Designing a minibinder against the bacterial enzyme QueH

QueH is a bacterial epoxyqueuosine reductase, an enzyme that completes the synthesis of the modified tRNA nucleoside queuosine. The site considered here is formed by helices and neighboring loops, with nonpolar and charged side chains lying close together.

The target sequence is: MLNLSQAAAPTGARPKILVHICCGPCSIMPLKKNLGDTAEVWGFFHNPNIHPLEEFKKRLAAVKALAGYLELNVIYDEAYSPMSFVKGVRGHTGVADGVPPFGKRCEYCYSERLEATAREASERGFDGFTSSLLYSRYQDHESIKRSGIEFARKYGIIFFYEDFRPLWQEGIDESKKLGLYRQKYCGCAYSKIERYSKKKSGKTVG

The starting minibinder, 74 residues long, is: GKRELRRRFLRLLEEVREEHPTRETEEVIDFAISLLNYSAGFPEENFRRAVRDLAEHLFSVVGSELVDEFLRRL

Predicted structure:
């Protein structure tokens, strides 16, 4: 449950919260736990890491389906720019050849998506933001939390932190009930190619 | 085998570079070569899957008929 006491508007109006959506299944529980009379919730689909185009389309379609089911307003970044993510990872890790280490490349990925969410929230007058990434048991939860705190400070808004990982199984069950496309990797080109190695190249589940 | 597939893919990359000489094309080709080299030690079937993925990525950026034909024959 988000701590809404920090977000209460001065006049008693519901706080307006922007929720970064990484994918349909991953965002069900973060979104459902925040929908209601206590907050005005919007989604933000921004995931430049997703590759290839067909996967991007499948994930976008799943989020649109979920948004329809939840009657949720979502801001969609539908730009597919496969090389923008690669360039960012190379810049952050300093690794231009081969596959940058898991963890380090993922720090960039969390940071870019959390910053984009914070910036969007600030520019559109939201009180703050959170992320469906906080639902994942396979992502670096502390790195995601640090990015949220950092960019909330940078943009002068609230990071509505909540640990959604205890809802992991419930989210899986809900996504299957809704018939949503269920992704098989985190979405990035590096994680996809690592799946073809006989030796595991790291934690690349989505 | 893997050596032949690698040669065919590298030839494709050069043909695409010649037909679509843009900065975006150079960037995606550089990325493709980087991951192709990473995949060199993969078992043959997995290497073929890696090459297919790289070609699909290239096609999504450039949209060349040469890449489409390569994918159909892969």
């Amino acid at each position: 449950m988000l701590n809404l006491s920090q977000a209460a508007a001065p006049t008693g109006a519901r706080p307006k919260i922007l929720v970064h959506i990484c994918c349909g299944p991953c965002s069900i529980m973060p979104l459902k736990k925040n929908l209601g009379d206590t907050a005005e919730v919007w989604g933000f689909f921004h995931n430049p890491n997703i590759h290839p185009l067909e996967e991007f389309k499948k994930r976008l379609a799943a989020v649109k389906a979920l948004a329809g089911y939840l009657e949720l307003n979502v801001i969609y970044d539908e730009a597919y720019s496969p090389m923008s993510f690669v360039k960012g990872v190379r810049g952050h890790t300093g690794v231009a050849d081969g596959v940058p280490p898991f963890g380090k490349r993922c720090e960039y990925c969390y940071s870019e998506r959390l910053e984009a969410t914070a910036r969007e929230a600030s520019e559109r007058g939201f009180d703050g933001f959170t992320s469906s990434l906080l639902y994942s048991r396979y992502q670096d939860h502390e790195s995601i939390k640090r990015s949220g705190i950092e960019f909330a400070r940078k943009y002068g808004i609230i990071f509505f932190y909540e640990d959604f990982r205890p809802l992991w199984q419930e989210g899986i069950d809900e996504s299957k009930k809704l018939g949503l496309y269920r992704q098989k990797y985190c979405g990035c080109a590096y994680s996809k190619i690592e799946r073809y190695s006989k030796k595991k190249s790291g934690k690349t589940v989505g | 085998g893997k050596r032949e597939l690698r040669r065919r893919f590298l030839r494709l990359l050069e043909e695409v570079r010649e037909e679509h000489p843009t900065r975006e094309t150079e960037e995606v080709i550089d990325f493709a070569i980087s991951l192709l080299n990473y995949s060199a030690g993969f078992p043959e079937e997995n290497f073929r899957r890696a090459v297919r993925d790289l070609a699909e990525h290239l096609f999504s950026v450039v949209g060349s008929e040469l890449v489409d034909e390569f994918l159909r024959r892969l």

All structures and binding outcomes described here are computational predictions, and none has been measured.

One helical stretch of the target presents M83, V86, K87 and R90, another presents Y190, K192, I193 and Y196, and a loop adds D97, G98 and V99. The binder meets them with its second and third helices and the connecting loop. Each design below alters the template, meaning the best design so far, and is compared with it. The starting sequence is the first template.

What does L54M do in the binder's third helix? Predicted affinity is essentially unchanged. Leucine only grazes the target's I193, and so does methionine, which suggests that little rides on this exchange of nonpolar side chains. The template keeps L54.

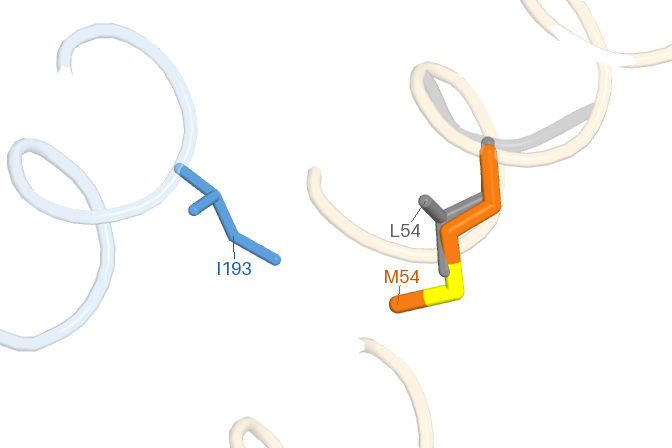
L54M beside target I193, with the old side chain in gray, the new one in orange and the target's residues in blue. The close-ups each come from a single predicted structure, whose polar contacts are dashed; some don't hold up in repeat predictions, and the text doesn't count them.

How does E27A, in the second helix, fare? Predicted binding is much weaker. The glutamate lies against the target's K87 and forms a salt bridge with it, while the small, neutral alanine merely brushes target M83. The binder's Y38 picks up hydrogen bonds to target R105 and E194, but these apparently cannot make up for the missing charge pair. E27 stays.

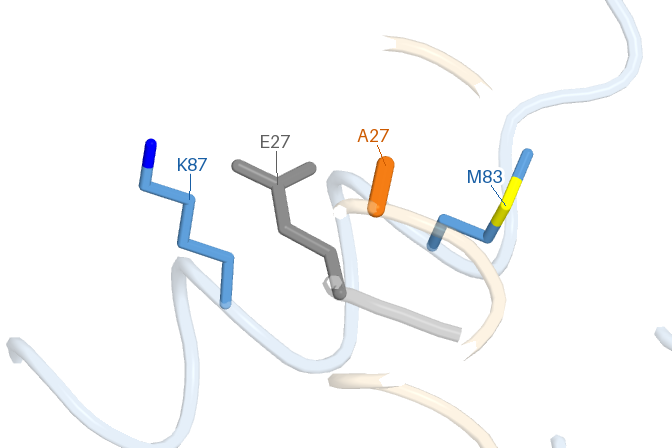
E27A with target M83 and K87.

What happens with F31E + S39E + N46M, spread over the second and third helices? The combination is predicted to destabilize the complex severely, and it is dropped. The model finds no reliable placement for this binder, so only the old contacts offer clues. Binder F31 rests on target M83, V86 and Y190, S39 lightly touches target I193, and N46 hydrogen bonds to the backbone of target Y196. A charge in the nonpolar seat of F31 is a plausible problem, as is losing the asparagine's amide, but their effects cannot be separated.

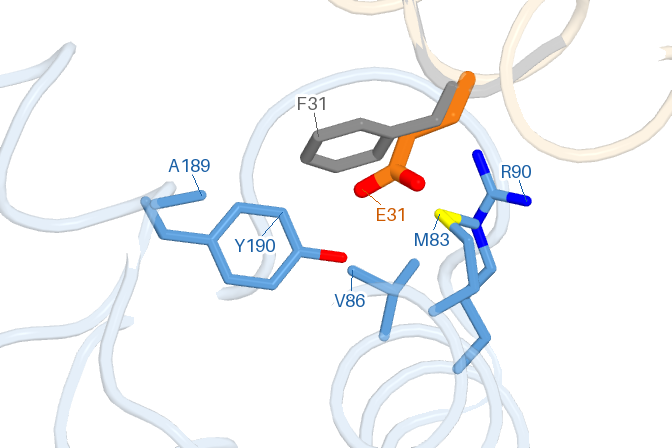
F31E, with the variant laid onto the earlier pose, among target M83, V86, R90, A189 and Y190.

And E27N + D30V + L35A, all on the second helix? Predicted affinity is far lower, again without a trustworthy bound arrangement. In the template, E27 and D30 form salt bridges with target K87 and R90, and L35 nestles against target G98, Y190 and I193. The design removes both charges and shortens the leucine, any of which could contribute. None is kept.

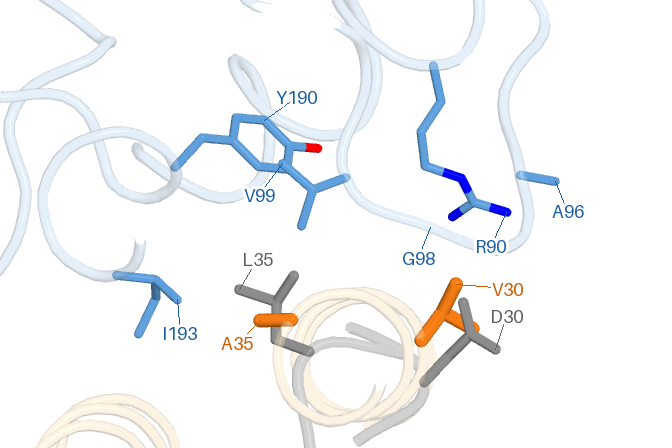
L35A and D30V near target R90, G98, Y190 and I193.

What about E27V alone? It is predicted to diminish binding sharply, and the template stands. The binder's position is too uncertain for new contacts to be read. Valine, like alanine, cannot form a salt bridge with target K87, so the lost charge is a likely common cause.

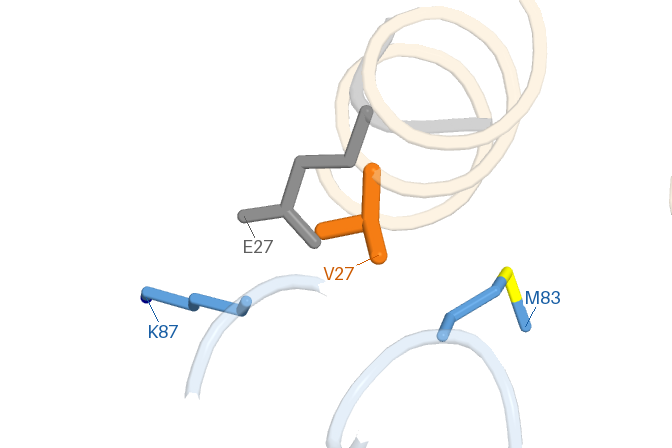
E27V next to target M83 and K87.

What is the effect of S34V, farther along that helix? Predicted binding is far weaker. The serine hydrogen bonds to target D97 and the backbone of G98, whereas valine has no hydroxyl and only skims target R90 and A96. This loop seems to suit a small polar partner, and S34 is retained.

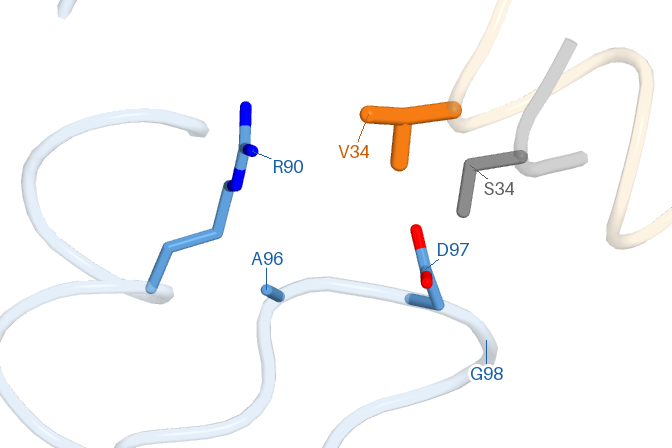
S34V with target R90, A96, D97 and G98.

Does P43D, in the binder's connecting loop, make a difference? Predicted affinity holds about level. Proline lies against target K198, and aspartate keeps that contact while adding a salt bridge. A charge pair between loops may gain little in competition with water, or the lost rigidity of proline may offset it. The change is not adopted.

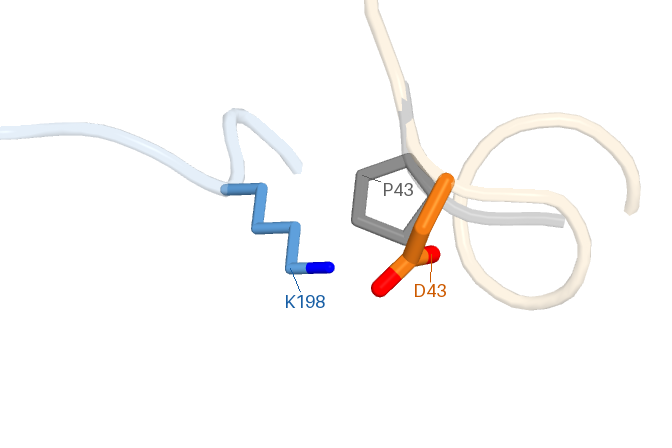
P43D beside target K198.

How does the complex respond to F31M in the second helix? The change is predicted to destabilize it greatly, and no dependable pose emerges. Methionine is nonpolar, but it is flexible and lacks the broad ring that phenylalanine sets against target M83, V86 and Y190. Shape therefore seems to matter here as well as greasiness, and F31 remains.

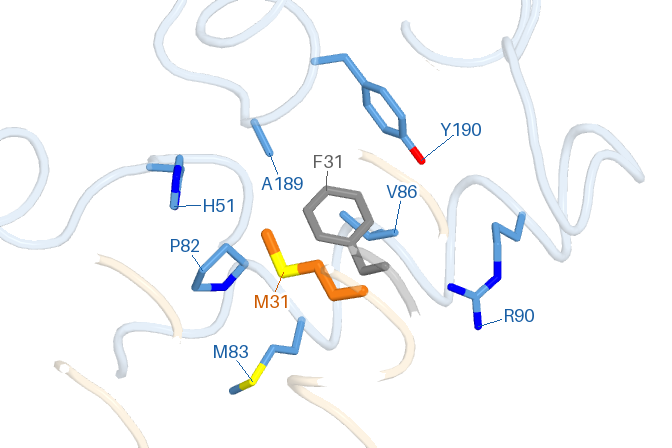
F31M surrounded by target residues including M83, V86 and Y190.

What comes of D53Q in the third helix? Predicted affinity is lower. The aspartate makes a salt bridge with target K192 and a hydrogen bond with target Y196. Glutamine touches target K192 and I193 but makes neither polar interaction, and binder L35 loses its contact with I193. Simple contact appears to be a poor substitute for the carboxylate, so D53 stays.

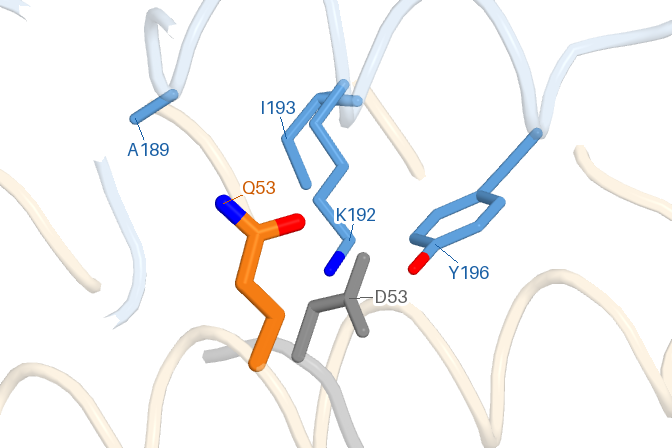
D53Q with target A189, K192, I193 and Y196.

What about A50V, a turn away? Predicted binding is about the same. Alanine contacts target I193, and the larger valine reaches target Y196 as well. There seems to be room for the added bulk but no clear reward, and the template keeps its alanine.

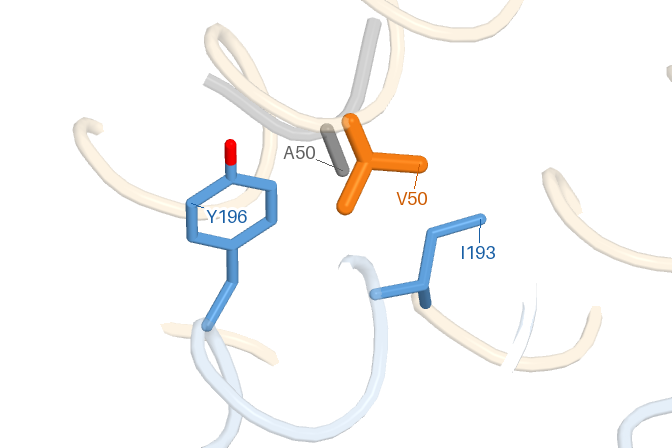
A50V beside target I193 and Y196.

What does H57Y do in the same helix? It is predicted to boost binding. Histidine sits against target H51 and P82. Tyrosine preserves those contacts, extends to target M83 and A189, and hydrogen bonds to the backbone of P82. The longer side chain probably fills this part of the site more fully, and H57Y joins the template.

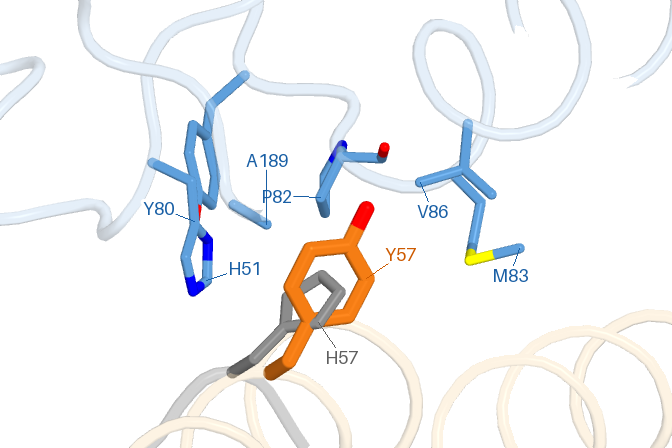
H57Y among target H51, Y80, P82, M83, V86 and A189.

How does R49F, also in the third helix, compare with this template? Predicted affinity hardly moves. Both arginine and phenylalanine lean on target Y196, while binder F31 trades a contact with target R90 for one with A189. The ring seems to offer no more than the long arginine side chain already does, so R49 is left in place.

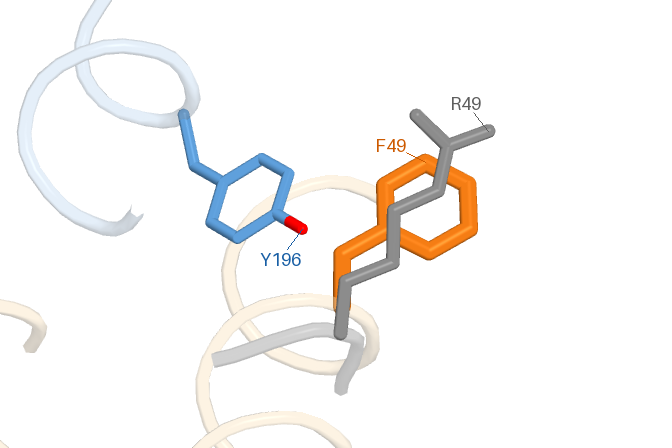
R49F against target Y196.

Back on the second helix, what follows from E27I? Predicted binding is much weaker, and the change is discarded. Isoleucine does settle against target M83 and K87, but the salt bridge is gone, and binder L35 and A50 both lose touch with target I193. Nonpolar contact at position 27 apparently cannot replace the charge.

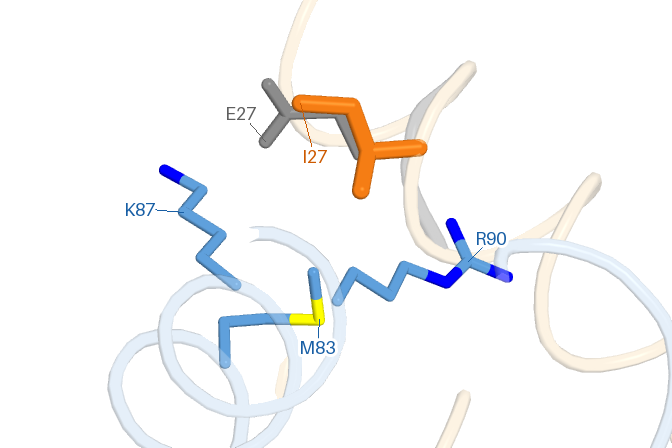
E27I with target M83, K87 and R90.

And Y38W, in that helix too? Predicted affinity is higher. Tyrosine contacts target V99 and I193, and the larger tryptophan also covers target G98 and Y190, spanning loop and helix. That broader coverage is a likely reason, although the whole binder also shifts. Its F31 gains target H51, P82 and M83 while leaving R90 and Y190, and its V28 leaves target M83. The template now carries H57Y + Y38W.

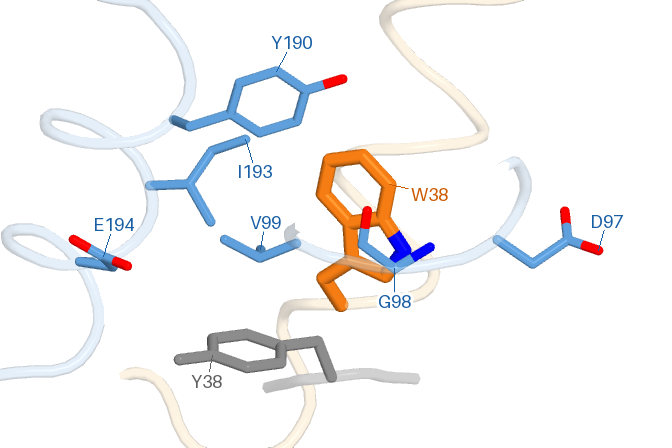
Y38W with target D97, G98, V99, Y190, I193 and E194.

What happens with W38Y + F42L + A50L, in and around the connecting loop? Together they are predicted to diminish binding greatly. The restored tyrosine hydrogen bonds to the backbone of target G98 but lacks the tryptophan's contacts with target Y190 and I193. Binder L42 keeps target Y196 and S197 but loses I193, which binder L50 now touches along with Y196. Reduced aromatic cover over I193 may be the cause, though no single change can be blamed. The template is unaltered.

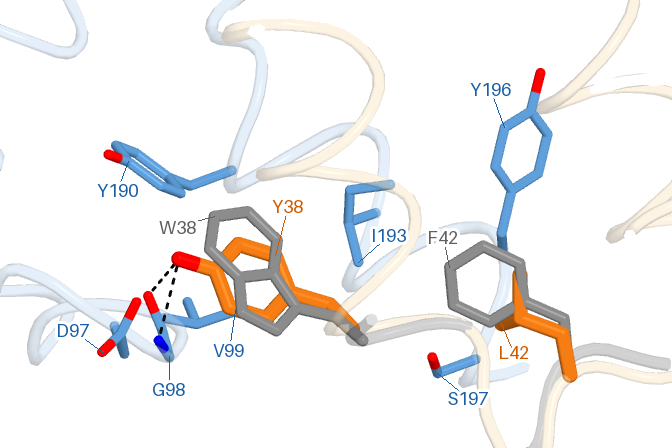
W38Y and F42L near target G98, V99, Y190, I193, Y196 and S197.

How does E27V behave now that the template has W38 and Y57? Predicted affinity is again far lower. This time the binder adopts a shifted pose, with valine against target M83 and K87 and with binder S34 exchanging its hydrogen bond to target R90 for bonds to the loop backbone. As with the other replacements for E27, the negative charge facing K87 is missing. The glutamate stays.

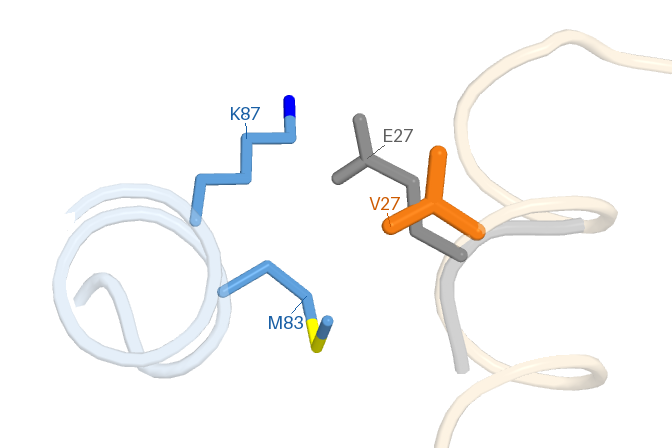
E27V with target M83 and K87, with the old binder laid onto the new pose.

What is the result of L35A + F42G + A50G, in the second helix, loop and third helix? The set is predicted to destabilize the complex markedly and is left behind. Binder A35 still contacts target I193. However, F42 had covered target I193, Y196 and S197, and glycine only grazes the last two, while binder G50 scarcely reaches Y196. Both the lost nonpolar surface and the flexibility of glycine, especially within a helix, could contribute.

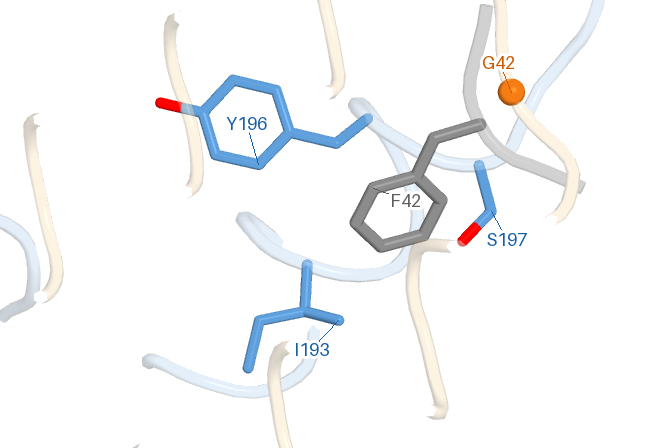
F42G beside target I193, Y196 and S197.

What about I29V + Y57M + V67I, in the second, third and fourth helices? Predicted binding is stronger, and all three changes enter the template. Binder positions 29 and 67 make no lasting target contact before or after. In the previous pose, Y57 lies on target Y80 and P82 and hydrogen bonds to the backbone of M83, whereas methionine fits against target H51, P82 and M83. The binder shifts, so that V28 regains target M83, and F31 returns to target R90 and Y190 while leaving H51, P82 and A189. A flexible methionine may allow better seating, but the other changes could act through the binder's fold, so the credit belongs to the set.

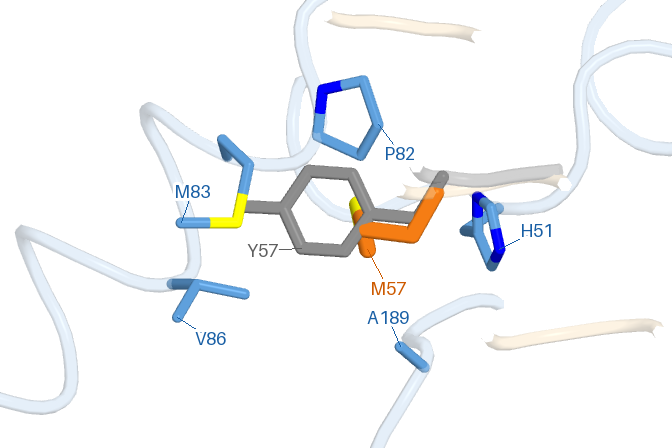
Y57M among target H51, P82, M83, V86 and A189, with the old binder laid onto the new pose.

This last design is the best overall. It differs from the start by I29V + Y38W + H57M + V67I, its predicted affinity is far higher, and its interface is modelled with confidence.

Its sequence is: GKRELRRRFLRLLEEVREEHPTRETEEVVDFAISLLNWSAGFPEENFRRAVRDLAEMLFSVVGSELIDEFLRRL

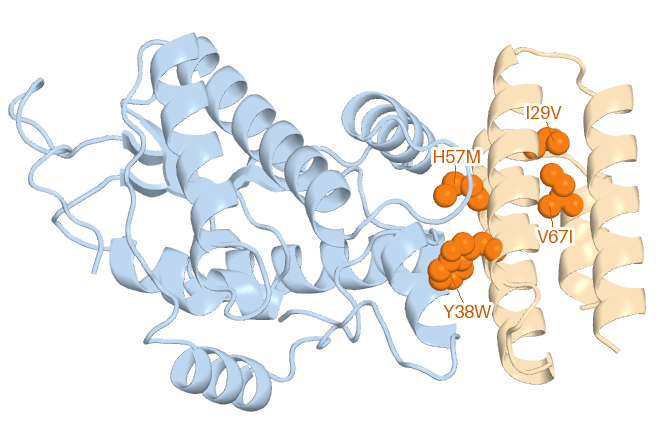
The whole final complex, with the target in pale blue, the binder in pale orange and the side chains that differ from the start as orange spheres.

Against this site, the predictions favor a nonpolar center with large aromatic side chains. Binder F31 covers target M83, V86 and Y190, and tryptophan does better than tyrosine at position 38, between target V99 and I193. Binder L35 and F42 complete the cover over I193, although they are changed only in combinations. At binder position 57, near target P82 and M83, tyrosine is favored over histidine, and methionine does better still when accompanied by I29V + V67I.

Around that center, the predictions favor matched polar partners: glutamate at binder position 27 for target K87, serine at 34 for the target loop at D97 and G98, and aspartate at 53 for target K192 and Y196. Binder D30 pairs with target R90, but its separate contribution is unknown. The single changes tried at binder positions 43, 49, 50 and 54 make little predicted difference, even when they add a contact. The things to avoid are neutralizing E27 or D53, making position 34 nonpolar, and stripping the aromatic rings from the middle of the interface.